# Substitutions in an antibody Fv modelled against a YozE SAM-like domain-containing protein

The target was a YozE SAM-like domain-containing protein, or one domain of it: MFEGLRYNPSEFAAAYIQTLPHAMKAEEFENDEAFEKYLDDRRSMYFHEYLKTLKYAYSFKKSNDGIVEE

The starting Fv, numbered sequentially along each chain, was: VH: QVQLVESGGGLVKPGGSLRLSCVSSGFTFKEYFMSWVRQAPGGGLEWVANIFPDGSFIYYVDSVKGRFTSSRDNTKNSLFLQLNSLRAEDTGIYYCTRLRDDYGNWGQGTLVTVSS VL: DVVLTQSPLSLPVILGQPASISCRSSQSLVDFSGNENLNWFQQRPGQSPRRLIYKVSNRDSGVPERFSGSGSGTDFTLEISRVEAEDVGIYYCMQDDVYSMTFGQGTKVEIK

Computed backbone of the complex, before any changes:
Amino acid sequence: MFEGLRYNPSEFAAAYIQTLPHAMKAEEFENDEAFEKYLDDRRSMYFHEYLKTLKYAYSFKKSNDGIVEE
Amino acid sequence: QVQLVESGGGLVKPGGSLRLSCVSSGFTFKEYFMSWVRQAPGGGLEWVANIFPDGSFIYYVDSVKGRFTSSRDNTKNSLFLQLNSLRAEDTGIYYCTRLRDDYGNWGQGTLVTVSS
Amino acid sequence: DVVLTQSPLSLPVILGQPASISCRSSQSLVDFSGNENLNWFQQRPGQSPRRLIYKVSNRDSGVPERFSGSGSGTDFTLEISRVEAEDVGIYYCMQDDVYSMTFGQGTKVEIK
């Protein structure tokens, strides 16, 4: 329970994203097109997970209008 | 030619387990996002799972979360789906697919029947 | 979560006549790149699905010209300009992203 705790939801979400599995490297792909498609999928996953985590972090606040680190 | 060949389906009682396998050929498997899709009796298609090329991240439809686990072995060009705590509503044909990013490859499917 | 709603669910057709299937999305399918990843699949009796159309309007290799896709945003259509006997089957629209895939309910096309 984090009621009354002052924290930054955006910084929390960014920190969470850093814990996700590391990306494959370019040399693991036989061609640039396959690697670029993989990176597009990775960016989509990254942003989706960021938004989910941001929403989760805000769920511990009574009102979003009280958050000071916007 | 791209081929996806599923195996491991069968008849199982509710609460039972099965392990589905998919062996691929005709493309560099380790580079591609793969998916499982199932088809209920009567025709409806339902996505089951997406798995990243290295197996590092996996998404599931809510109805199977905690019960099904997908994995892949890129050295054997193989995709797996572990089906646990099976229910009657899990009955269907399970397809191994490469559909993400404008691909349209489907296997022939393997039948899973969950019945008392 | 994206929901795709197909209409009609059953489509009796006359050989040589046009046919049209609608797919509506609960939210816009435009991605960050401006693409719409809306696909159409055909499943003939006893077979696995095969892709007809990708990215709304692009015919897959080997797909007859009588099949066309159109639409944008939330409203998409598959058209068959002149139905042939081999077109019998179930047609599905599908959208995909990394965290889910969504299929329409299917439209069963039968020759009347």

All structures and binding effects described here were computed, and none was measured.

## 1. Heavy-chain F33→H

Were the binder to take on heavy-chain F33→H, the predicted result would be a loss of binding relative to the starting design, which served as the reference. The substitution replaced a hydrophobic ring in CDR-H1 with a smaller, more polar one. Neither Fv could be placed reliably on the target, so the decline could not be traced to a contact. The starting design was kept.

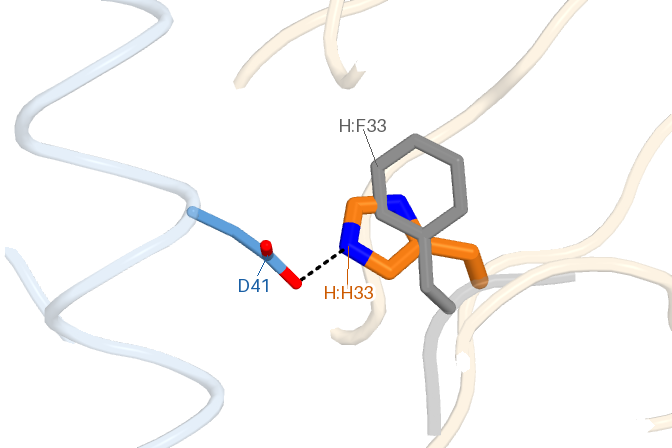
Heavy-chain F33→H is shown near target D41, with the old side chain in gray, the new one in orange and the target in blue. In every panel, a dashed line is a polar contact in that particular model; the description keeps to bonds found in a majority of the models.

## 2. Heavy-chain S56→Y

Heavy-chain S56→Y, in CDR-H2, was predicted to have an essentially neutral influence on binding. Tyrosine retained a hydroxyl group while adding a large aromatic surface. The position of the Fv on the target remained uncertain, and there was no sign that the extra bulk either helped or hindered. The reference kept its serine.

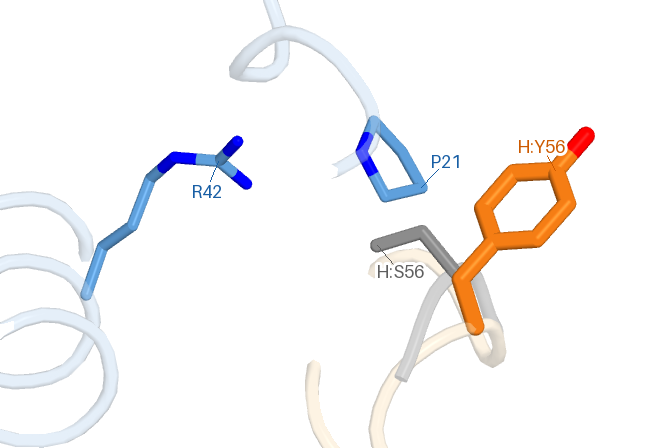
Heavy-chain S56→Y is shown with target P21 and R42.

## 3. Heavy-chain Y59→A

In silico, the heavy-chain Y59→A variant's affinity declined relative to the reference. Alanine stripped this CDR-H2 position of both a ring for packing and a hydroxyl for hydrogen bonding. Either might have mattered, but without a dependable model of the complex their roles could not be separated. Tyrosine was retained.

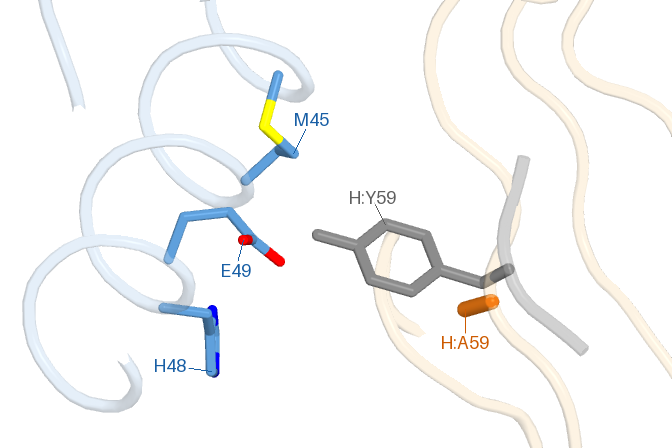
Heavy-chain Y59→A is shown with target M45, H48 and E49.

## 4. Light-chain V98→I

The light-chain V98→I variant was set against the reference, and its predicted binding was inferior. The substitution was conservative, lengthening a branched hydrophobic side chain in CDR-L3 by one carbon. Limited room at this position was a possible explanation, although no well-defined binding mode was available to test it. The variant was discarded.

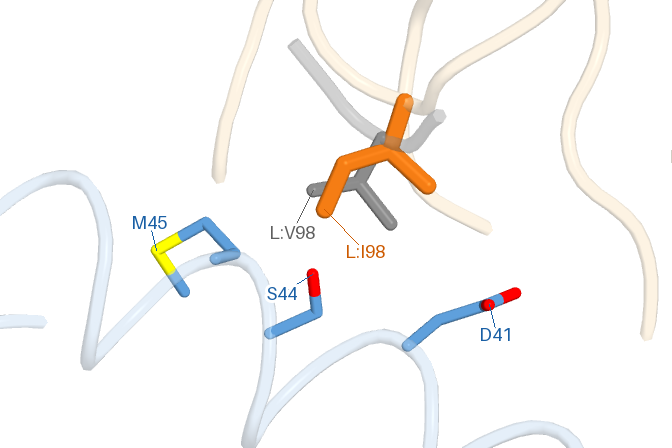
Light-chain V98→I is shown with target D41, S44 and M45.

## 5. Light-chain F32→R

Had the binder taken on light-chain F32→R, the expected result would have been weaker binding. A flexible, positively charged side chain replaced a nonpolar ring in CDR-L1. The target was acidic overall, but a complementary charge generally needs a well-placed partner to repay the cost of shedding water. The modelled arrangement was too uncertain to show whether that applied here, and the reference was unchanged.

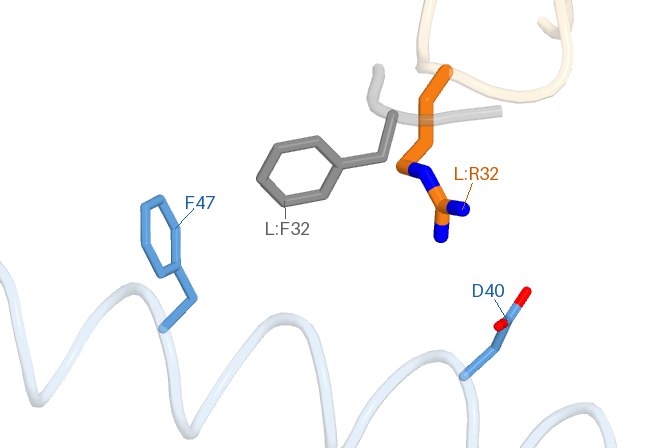
Light-chain F32→R is shown with target D40 and F47.

## 6. Heavy-chain E31→I and F57→D

Together, heavy-chain E31→I in CDR-H1 and F57→D in CDR-H2 disfavored binding in the computation. The first exchanged an acid for a hydrophobic residue, and the second did the reverse. With two simultaneous changes and no trustworthy placement of the Fv, the loss could not be assigned to either. Neither was carried forward.

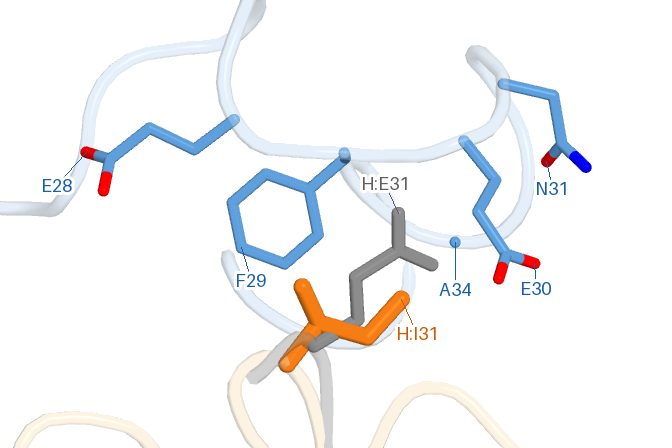
Heavy-chain E31→I is shown with target E28, F29, E30, N31 and A34.

## 7. Heavy-chain S56→A and light-chain V98→P

With heavy-chain S56→A and light-chain V98→P, the computed affinity was about on par with the reference. Alanine removed a hydroxyl from CDR-H2, while proline restricted the backbone of CDR-L3. Both substitutions might have been harmless, or their effects might have cancelled; the complex was still too poorly defined to tell. The starting design remained the reference.

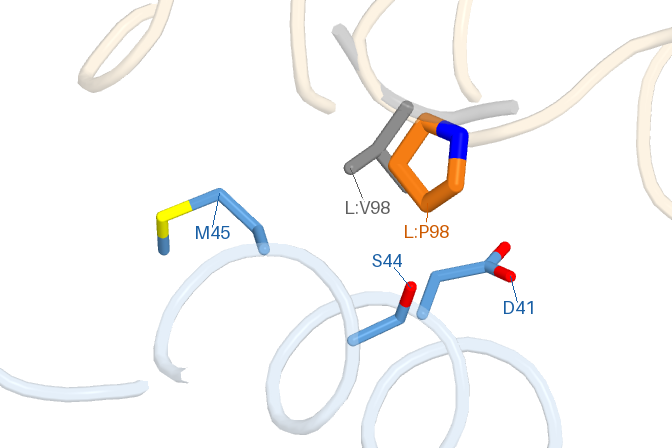
Light-chain V98→P is shown with target D41, S44 and M45.

## 8. Heavy-chain E31→Q

When the heavy-chain E31→Q variant was compared with the reference, its predicted binding proved superior. The Fv now adopted a credible position on the target, with heavy-chain Q31 resting against the target loop residues F29 and E30.

Glutamine preserved the size and polarity of glutamate while removing its charge. Because this stretch of the target carried the acids E28 and E30, relief of electrostatic repulsion was a reasonable inference. Isoleucine had also removed the charge in variant 6, but it lacked a polar group and had been accompanied by heavy-chain F57→D, either of which could have masked a benefit. The E31→Q variant became the reference.

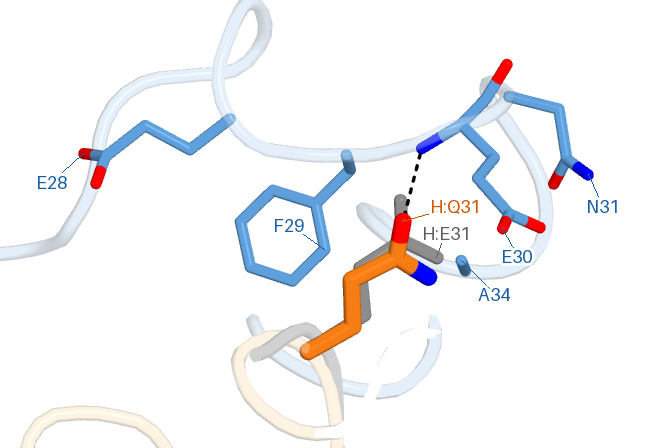
Heavy-chain E31→Q is shown with target E28, F29, E30, N31 and A34.

## 9. Heavy-chain T28→V, D54→E and F57→L, and light-chain V98→P

Were the binder to take on heavy-chain T28→V, D54→E and F57→L together with light-chain V98→P, the predicted result would be an improvement in binding.

In CDR-H2, heavy-chain D54 had lain against target M24. The longer glutamate kept that contact, packed and hydrogen-bonded with target Y38, and formed a salt bridge with target R42. One extra methylene group apparently brought the carboxylate within reach of partners on the helix. Nearby, heavy-chain F57 had contacted target L20, P21, M45 and E49. Leucine kept the nonpolar pairing with P21 and M45, gave up L20 and E49, and reached R42, which heavy-chain F52 now also met.

Several other contacts were lost. In CDR-H1, heavy-chain V28 still lay against target E30 but could not make the hydrogen bond that threonine had. Light-chain P98 retained valine's contacts with target D41 and S44 but not with M45. Heavy-chain P53 and Y59 parted from target M24 and H48, respectively.

The new polar interactions offered a plausible account of the gain, although no substitution was tested in isolation. All four entered the reference.

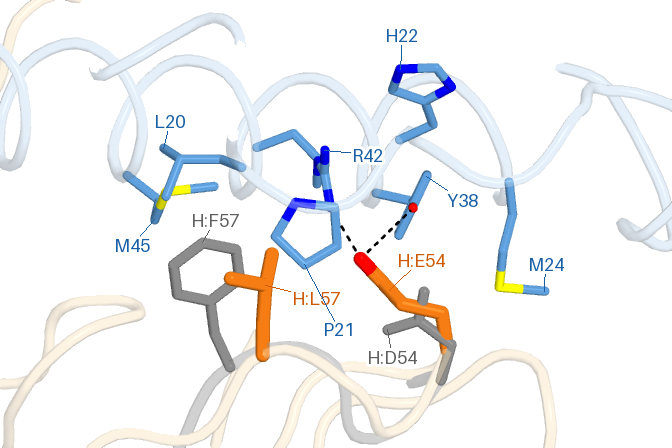
Heavy-chain F57→L and D54→E are shown with target L20, P21, H22, M24, Y38, R42 and M45.

## 10. Light-chain F32→I

Light-chain F32→I had no clear influence on predicted binding. Neither phenylalanine nor isoleucine held a persistent contact with the target in this comparison. Elsewhere, heavy-chain Q31 lost a hydrogen bond to the backbone of target E30, with no evident penalty. Taken with variant 5, the result suggested that this CDR-L1 position accepted another nonpolar residue more readily than arginine. Phenylalanine stayed in the reference.

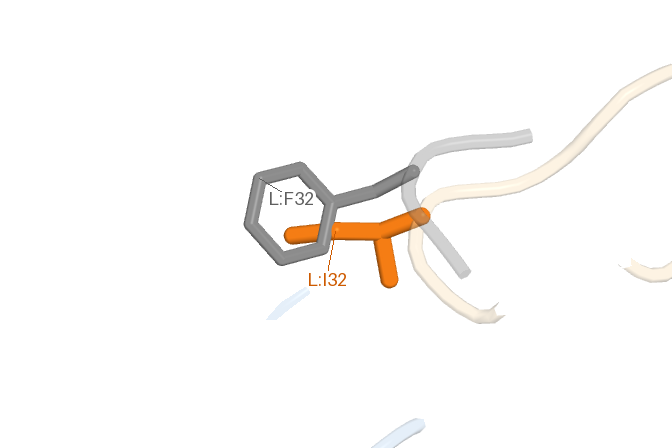
Light-chain F32→I is shown, with no target residue close enough to be drawn.

## 11. Heavy-chain F33→L and D101→G

In silico, the affinity of the variant carrying heavy-chain F33→L and D101→G improved greatly over the reference. In CDR-H3, heavy-chain D101 had sat close to target D41, bringing two negative charges together. Glycine removed that carboxylate and only brushed target K37. At heavy-chain position 33, leucine grazed target D41 much as phenylalanine had, while heavy-chain P53 regained its contact with target M24.

Removal of the repulsion was the most natural explanation, echoing the neutralization of heavy-chain E31. However, glycine could also have changed the loop's flexibility, and a contribution from leucine could not be excluded. Both substitutions were carried into the new reference.

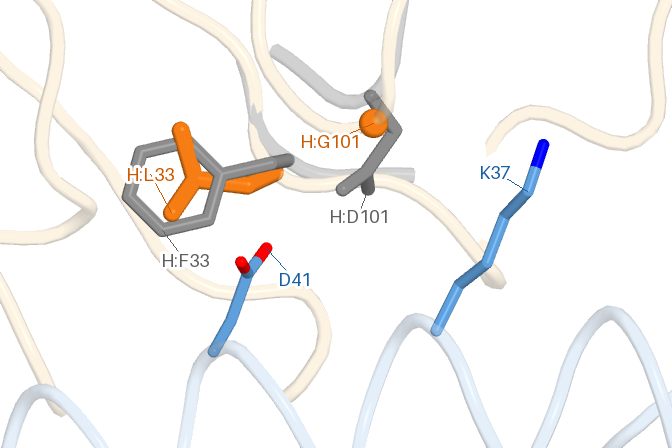
Heavy-chain D101→G and F33→L are shown with target K37 and D41.

## 12. Heavy-chain L33→I and Y59→N

The variant with heavy-chain L33→I and Y59→N was set against the reference, and its modelled binding was inferior. Heavy-chain Y59 had packed against target M45 and E49 and hydrogen-bonded to E49. The shorter asparagine lost E49 and kept only a glancing contact with M45. Meanwhile, heavy-chain I33 pressed more closely against target D41, heavy-chain L57 reached target Y46, and light-chain Y99 met target M45.

These additions did not prevent the decline. Since alanine at heavy-chain position 59 had also fared worse, the tyrosine's reach and aromatic surface probably mattered, although the isoleucine might have shared responsibility. The reference was retained.

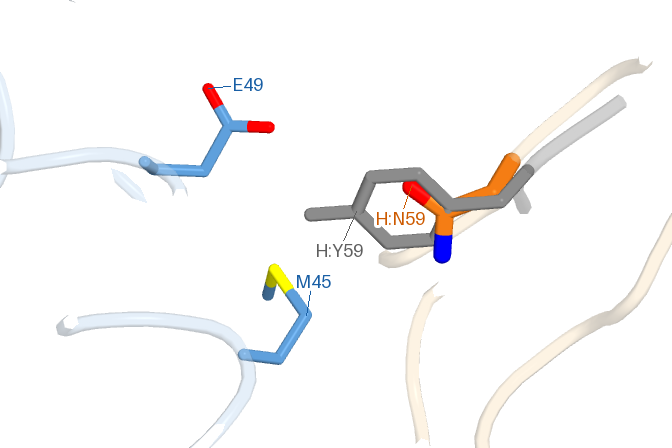
Heavy-chain Y59→N is shown with target M45 and E49.

## 13. Heavy-chain Q31→K and E54→L

Had the binder taken on heavy-chain Q31→K and E54→L, the predicted result would have been a large loss of binding. In the reference, heavy-chain Q31 lay against target F29 and E30, while heavy-chain E54 engaged target M24, Y38 and R42. The variant no longer had a dependable position on the target at all.

Leucine could supply neither the hydrogen bond to target Y38 nor the salt bridge with target R42, making it a likely source of the loss. Lysine might have been expected to suit the acidic target loop, but its own effect could not be separated. Both substitutions were dropped.

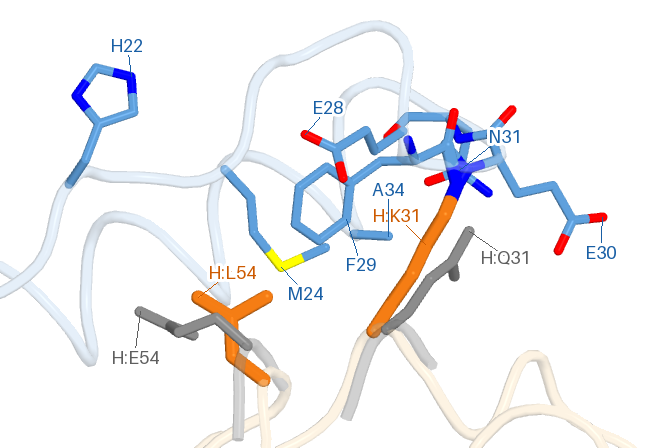
Heavy-chain Q31→K and E54→L are shown with target H22, M24, E28, F29, E30, N31 and A34.

## 14. Light-chain P98→R

Light-chain P98→R, within CDR-L3, strongly disfavored binding in the model. Arginine kept proline's contacts with target D41 and S44 and added a salt bridge with D41. Another salt bridge appeared between heavy-chain D102 and target K37.

These apparently favorable contacts did not explain the outcome. Arginine might have been too bulky, or costly to remove from water, and proline's backbone restraint was also lost. A preference for compact residues would have fitted the earlier decline with isoleucine and the tolerance of valine and proline. The reference kept proline.

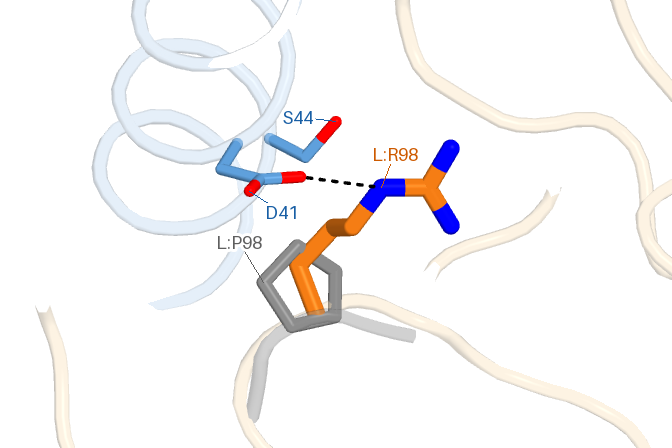
Light-chain P98→R is shown with target D41 and S44.

## 15. Heavy-chain K30→R and light-chain Y99→R

With heavy-chain K30→R and light-chain Y99→R, the computed affinity declined relative to the reference. In CDR-H1, lysine had only skimmed target M24 and E28, whereas arginine hydrogen-bonded to the E28 backbone. In CDR-L3, arginine preserved tyrosine's packing against target H48 and added a hydrogen bond to it.

At the same time, heavy-chain Y59 lost its packing against target E49, and light-chain P98 lost contact with target S44. The new hydrogen bonds may therefore have come at the expense of the fit along the helix, although neither arginine could be singled out. The variant was not adopted.

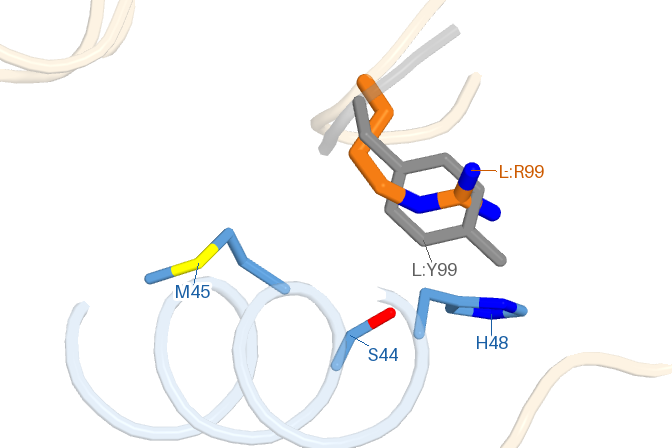
Light-chain Y99→R is shown with target S44, M45 and H48.

## The best design and what the target favored

Variant 11 was the best design overall. It carried heavy-chain T28→V, E31→Q, F33→L, D54→E, F57→L and D101→G, together with light-chain V98→P. Its predicted binding was far better than that of the starting design, although its interface was modelled with only moderate confidence.

Its sequence was: VH: QVQLVESGGGLVKPGGSLRLSCVSSGFVFKQYLMSWVRQAPGGGLEWVANIFPEGSLIYYVDSVKGRFTSSRDNTKNSLFLQLNSLRAEDTGIYYCTRLRGDYGNWGQGTLVTVSS VL: DVVLTQSPLSLPVILGQPASISCRSSQSLVDFSGNENLNWFQQRPGQSPRRLIYKVSNRDSGVPERFSGSGSGTDFTLEISRVEAEDVGIYYCMQDDPYSMTFGQGTKVEIK

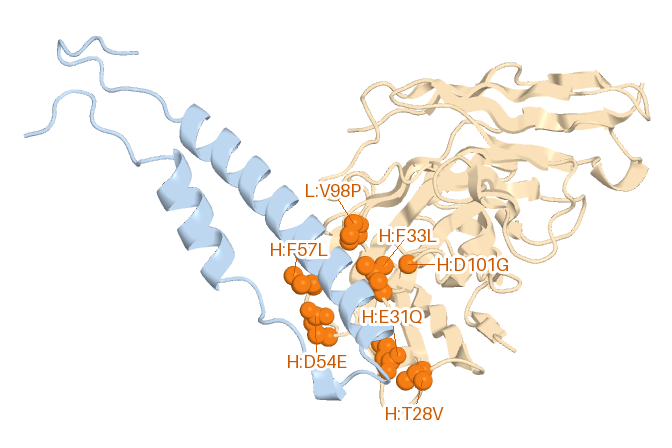
The whole final complex is shown with the target in pale blue, the binder in pale orange and the side chains that differ from the start as orange spheres.

The predictions favored a binder that covered the helical face from target Y38 to E49 and the neighboring loops, chiefly with CDR-H2. At heavy-chain position 54, they favored an acid long enough to reach target Y38 and R42. Around it, heavy-chain F52 lay against target D41, R42 and M45, P53 against M24 and Y38, and L57 against P21, R42 and M45, all three supplying nonpolar surface. Heavy-chain Y59 offered a ring for target M45 and a hydroxyl for E49, while heavy-chain position 56, beside target P21, appeared permissive.

Near the target's acids, the predictions favored uncharged residues at heavy-chain positions 31 and 101: glutamine beside target F29 and E30, with heavy-chain V28 alongside, and glycine near target D41, which already formed a salt bridge with heavy-chain R100. In the light chain, they favored a compact residue such as P98 against target D41 and S44, with Y99 retained against target H48 and a nonpolar F32 that met target F47 in the final model.

The changes to avoid, on these predictions, were acids facing target E30 or D41, loss of the heavy-chain E54 carboxylate, shortening of heavy-chain Y59, histidine at heavy-chain position 33, and added bulk at light-chain position 98. Extra positive charge was no general remedy for this acidic target: every variant that introduced arginine or lysine was predicted to bind less well, even when it made new salt bridges or hydrogen bonds.